The starting design was a helical minibinder of 74 residues: MKEILKQFLRYLELAIKSEGEERKKYHKKALDIYEKHEKEFDDFDSEDLLVIFKKFPDIEVLENSKEFFKKNLN

Its target was a flavin reductase like domain-containing protein from Veillonellaceae: MSFKEIPVEECGLNPFTKLTDYCIVTAGNKEKCNPMLVTWGGFGVMWRKPVASIYIRQSRFTKTILDAQDYFTLSFPPVSYKPKESYMGSHSGRDGDKFEGSGLHPYAIGDEAVGLEEADLILVCRKIYTHEMKEEFYTDKETYERWNSGRQAGNNHSIYMGEIVKVLKKC

In silico complex, binder last:
Amino acid sequence: MSFKEIPVEECGLNPFTKLTDYCIVTAGNKEKCNPMLVTWGGFGVMWRKPVASIYIRQSRFTKTILDAQDYFTLSFPPVSYKPKESYMGSHSGRDGDKFEGSGLHPYAIGDEAVGLEEADLILVCRKIYTHEMKEEFYTDKETYERWNSGRQAGNNHSIYMGEIVKVLKKC
Amino acid sequence: MKEILKQFLRYLELAIKSEGEERKKYHKKALDIYEKHEKEFDDFDSEDLLVIFKKFPDIEVLENSKEFFKKNLN
């Protein structure tokens, strides 16, 4: 199976379904990477560039790789892979290789990034900006409390914004 | 929360041991518990896993969910 590069304008994603249903973020490159299931994110324009945004809690192992590396990918596999993707939501990369445990396969993209071989579409993102979403920056304190209290107290998300530099579609 | 989690895990175990419509029944019972206590369940860093759990009563999903939440019982 192979991928072809397409213009970002032709990717055909509806973020309100694709990001909530079955997106895999992979941080890092072929030498060190970790995949993570995500259901929160966004697409837009910033810096006159197409941008993808992801939201990662301080506690997640993937964050250590995101902070140390220049690239991350968003992979969108067919819904038939969703049971295998549940492994990525139930296990930490601290405890083992999540590609191996899930039965899903890494796809190296040059030297800088790794996507998911099973994906129909991969967005390759070059990290531009990150910021911790601290309580003081929330204008809606009820939303902060819903997601950042109890067992999650102090475990804020960080936003990571990356330029979409390549869009790969399965051929 | 500990007792709610025990009940949730018992339905996961019943679903895993079952097939077909019986599995779907026990999956639904576990899902009903989650829906009554969403914030408490989301607080286990499980919000993304639970998106899959809601839609897929597949054995892999049930086993992965059980493994995840069983670690949090203790």

All structures and outcomes here were computed, not measured experimentally.

Binder helix 2 lay against target R146, W147, R151 and Q152. Helix 3 ran from target L37 and T39 to the stretch between K82 and S90, and helix 4 followed the target from P83 to H91. Mutations were made only in the binder, and each variant was compared with the best design so far, called the reference.

The first variant changed D to L at position 43, D to P at 48 and K to E at 55. The model predicted improved binding. L43 kept its backbone hydrogen bond to target Q152 and traded packing on R151 for W147, a natural partner for leucine. P48 still packed on target L37, V38 and T39, but gave up the aspartate's hydrogen bonds to T39 and salt bridge to R60. E55 lost the lysine's bridge to target D21. Nonpolar packing may have outweighed these losses, though no mutation was isolated. All three were carried forward.

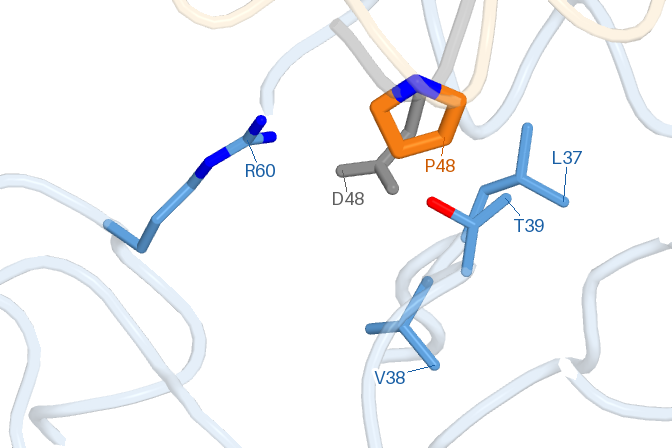
D to P at position 48 beside target L37, V38, T39 and R60, with the old side chain gray, the new one orange and target residues blue. These views use one predicted model apiece and draw its polar contacts as dashes; the text follows the consensus of the predictions, so the two can differ.

Next came L to F at position 49 and I to V at 52. Of variant and reference, the better predicted binder was the reference, by far. L49 had rested on target S86, G89 and S90, and I52 on K82, E85 and S86. The variant could not be placed reliably, so crowding by the ring remained a guess.

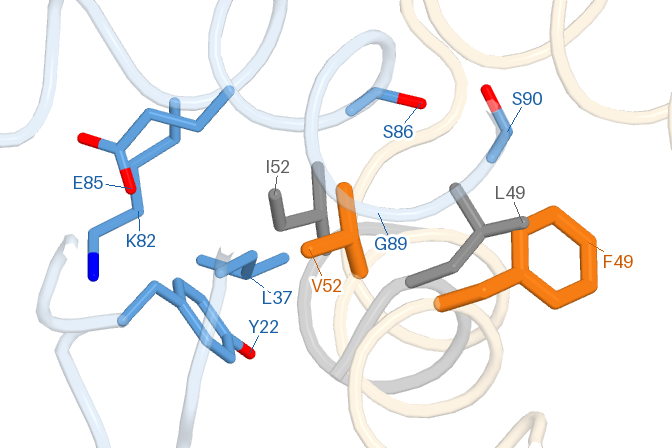
L to F at 49 and I to V at 52 near target K82, E85, S86, G89 and S90.

In silico, E to I at position 47 with K to Y at 66 was expected to raise affinity. E47 had hydrogen bonded to and packed on target W40, whereas I47 packed on both W40 and W147. Position 66 made no lasting contact either way, so hydrophobic packing at 47 was the likelier, though unproven, cause. Both mutations entered the reference.

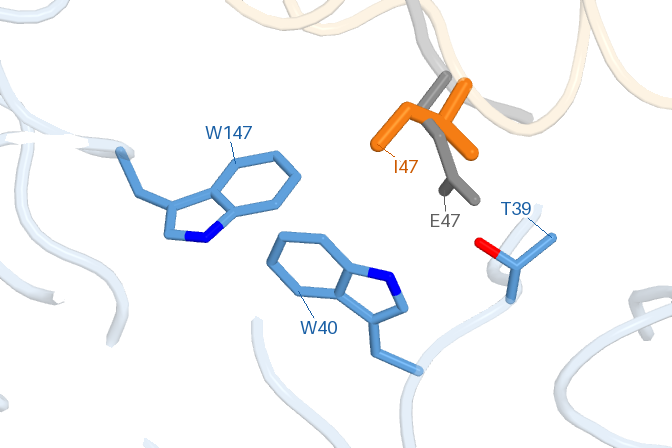
E to I at 47 with target T39, W40 and W147.

A variant with F to Y at position 44, I to Y at 52 and F to W at 56 performed worse than the reference in the model. Y44 stayed on target R151, and Y52 added hydrogen bonds to target K82 and E85. However, W56 lost target P83, and I47 lost target W40. The larger rings may have disturbed the surrounding fit.

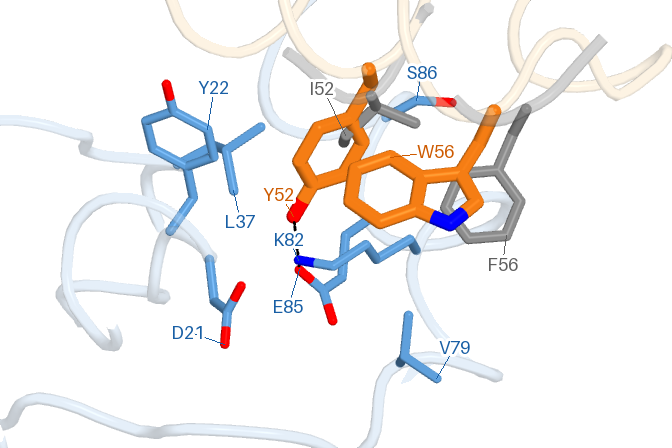
I to Y at 52 and F to W at 56 among target Y22, V79, K82 and E85.

For L to S at position 49, E to L at 60 and V to H at 61, the model returned greatly impaired binding. E60 had packed on target P83 and K84, and V61 on P83 and S86. No trustworthy pose emerged, though serine would plausibly cover less of the surface under L49.

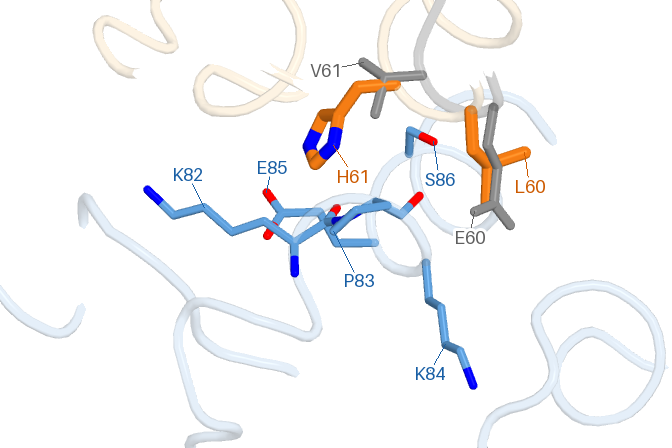
E to L at 60 and V to H at 61 along target K82 to S86.

Another variant changed E to K at position 55, D to M at 58 and E to G at 60. Of the two designs, the reference was predicted to bind far better. E55 had only grazed target K82, while D58 and E60 had both lain on target P83. The new contacts were uncertain, but glycine may have loosened helix 4.

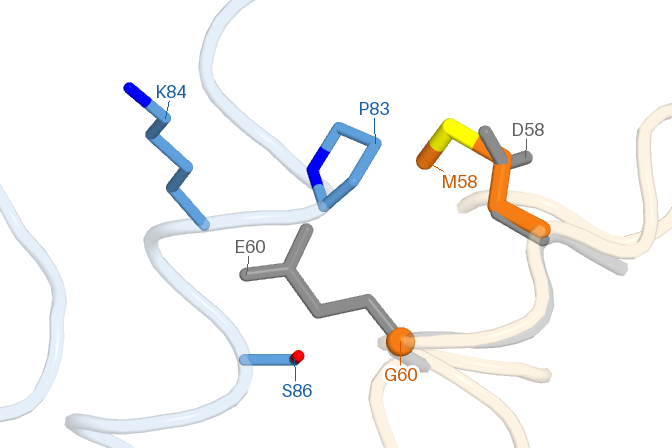
D to M at 58 and E to G at 60, overlaid on the reference pose near target P83, K84 and S86.

Changing F to N at position 44, E to Y at 55 and E to W at 60 was computed to lower affinity sharply. It removed the ring that had lain on target R151 and put a bulky one where E60 had met target P83 and K84. Without a dependable structure, the cause stayed open.

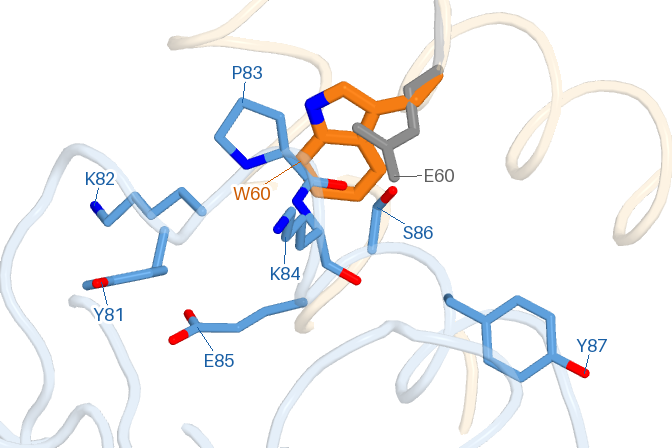
E to W at 60, overlaid on the reference pose beside target Y81 to Y87.

With L to P at position 43, V to F at 61 and N to Q at 72, modelled performance fell far below the reference. L43 had packed on target W147 and Q152, V61 had sat on target P83 and S86, and N72 had merely brushed target R151. The variant's placement was unresolved; proline could have distorted helix 2.

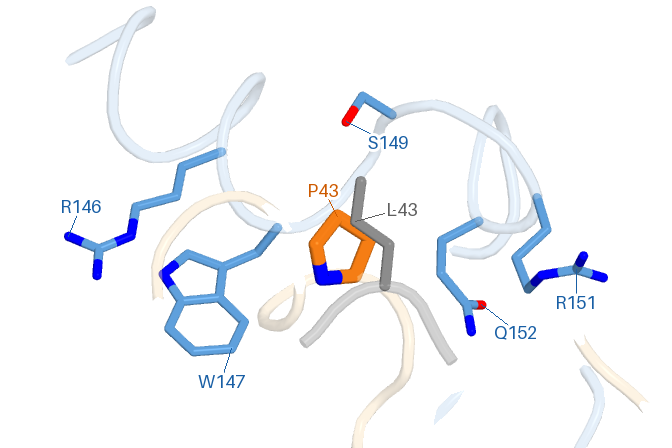
L to P at 43 near target R146, W147, R151 and Q152.

The prediction for L to Q at position 43 with D to F at 58 was much weaker binding. Glutamine probably suited target W147 less than leucine had, and phenylalanine needed more room than D58 beside target P83. No reliable pose was available to check either idea.

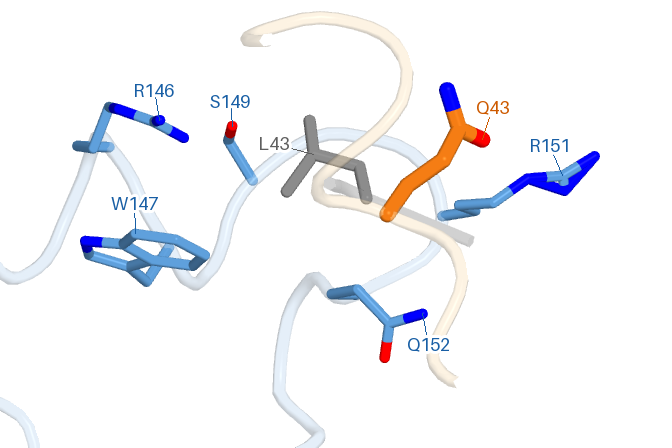
L to Q at 43, overlaid on the reference pose by target W147 and Q152.

Between the reference and a variant with L to Y at position 49 and F to Y at 68, the far better predicted binder was the reference. Y49 still packed on target S86, G89 and S90, and Y68 on S90. Elsewhere, D45 lost its packing on target R57 and salt bridge to R60, and N64 stopped packing on target S86. The added bulk may have shifted the binder.

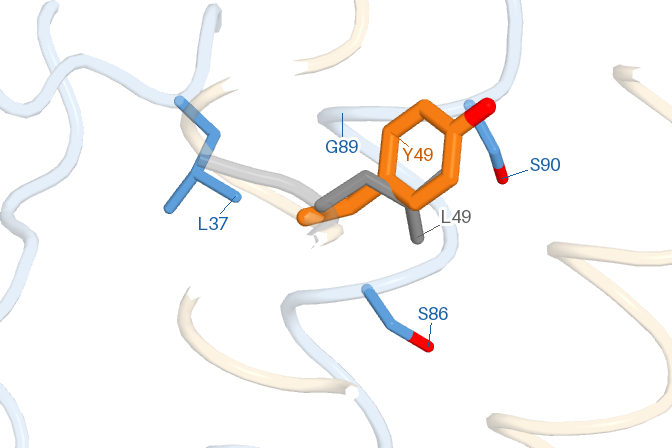
L to Y at 49 against target L37, S86, G89 and S90.

In silico, H to Y at position 37, K to R at 39 and V to N at 51 together raised affinity. V51 had simply packed on target D21, whereas N51 hydrogen bonded to its backbone, and P48 gained packing on target Y22. Binder position 37 stayed out of steady contact, and R39, like the lysine, lay against the similarly charged target R146. The new hydrogen bond was a plausible cause, but was not tested alone. This variant became the reference.

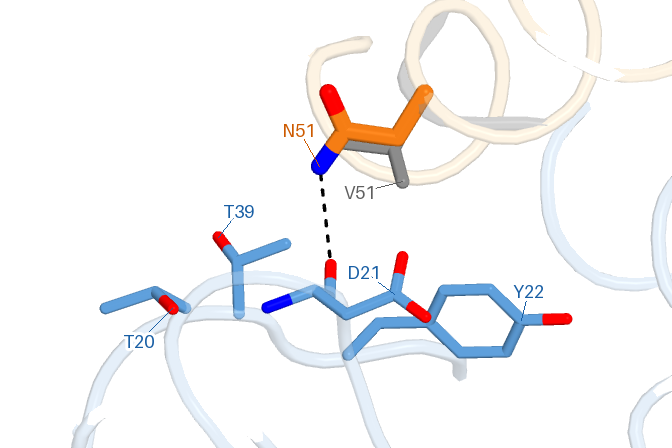
V to N at 51 beside target T20, D21, Y22 and T39.

The variant with F to L at position 44, P to A at 48 and E to R at 55 fared worse than this reference in the model. L44 kept target R151, but A48 reached only target L37, where proline had also covered Y22, V38 and T39. R55 exchanged a salt bridge with target K82 for a hydrogen bond to Y22, and N51 lost its bond to target D21. Reduced packing at 48 probably contributed.

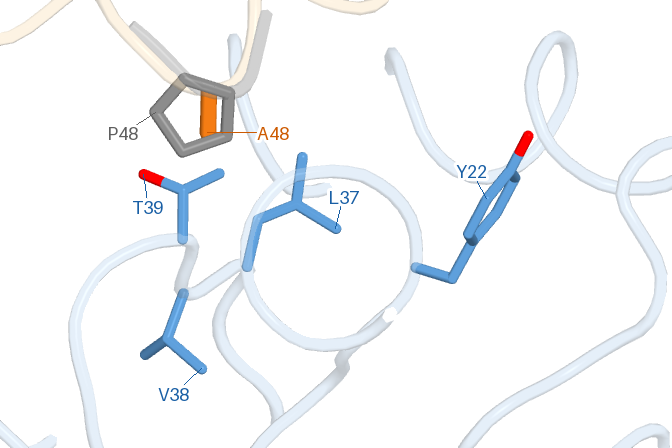
P to A at 48 with target Y22, L37, V38 and T39.

Model output for L to F at position 49 with E to K at 60 showed strongly impaired binding. F49 kept target G89 and S90 but lost S86. K60 left target P83 and K84, perhaps repelled by the latter's charge. The bond from N51 to target D21 also disappeared.

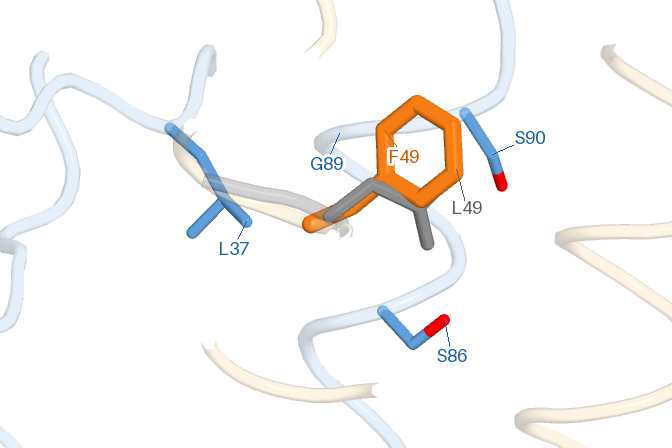
L to F at 49 near target L37, S86, G89 and S90.

V to P at position 61 was paired with N to Q at 64. The better predicted binder was the reference, by a wide margin. P61 kept target P83 but lost S86, and the longer Q64 hydrogen bonded to target S90 and H91 instead of S86. Distant contacts with target D21, Y22 and R146 were lost too, suggesting a changed seating, possibly from proline bending helix 4.

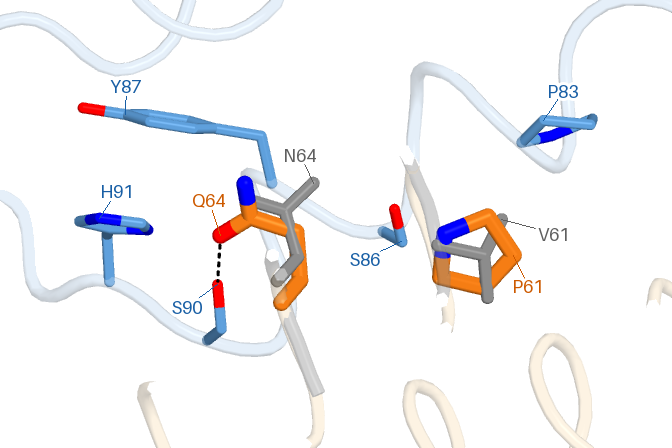
V to P at 61 and N to Q at 64 along target P83, S86, S90 and H91.

Changing F to Q at position 44, E to F at 60 and V to L at 61 was expected to lower affinity greatly. It removed the aromatic partner of target R151 and enlarged side chains facing target P83. The pose was too uncertain to explain the result.

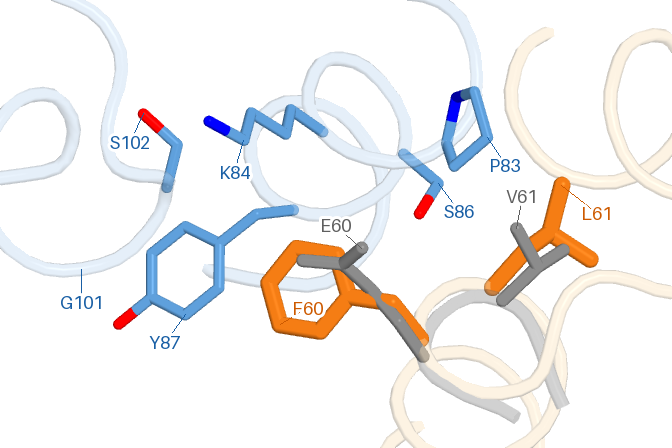
E to F at 60 and V to L at 61 near target P83, K84, S86 and Y87.

The best design overall, predicted to bind far better than the start, carried Y37, R39, L43, I47, P48, N51, E55 and Y66: MKEILKQFLRYLELAIKSEGEERKKYHKKALDIYEKYEREFDLFDSIPLLNIFKEFPDIEVLENSYEFFKKNLN

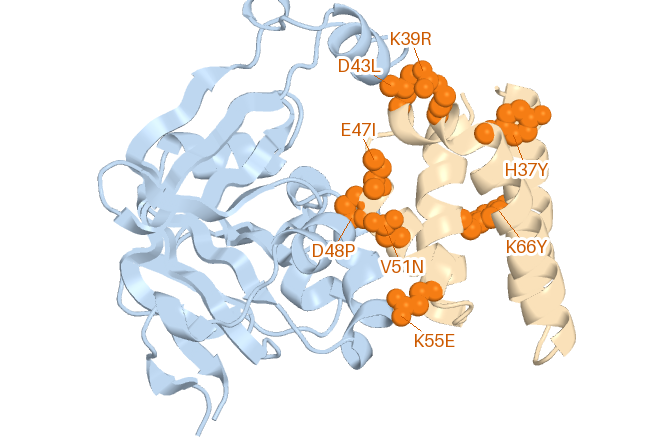
The final complex, with the target pale blue, the binder pale orange and side chains that differ from the start as orange spheres.

For this target, the predictions favored aliphatic side chains at binder positions 43 and 47 against target W147, proline at 48 on target Y22 and L37 to T39, and a hydrogen-bonding amide at 51 for the backbone of target D21. Acidic residues at 42, 45 and 55 paired with target R146, R57 and R60, and K82, respectively. Because mutations always came in groups, each preference remained an inference.

The predictions also favored keeping binder F44 on target R151, and keeping binder L49, I52, F56, D58, E60, V61, N64 and F68 along the target surface from V79 to S90. The changes to avoid, all found in losing variants, were aromatic rings or serine at 49, larger rings at 52 and 56, proline at 43 or 61, and replacements of F44, E60 or V61.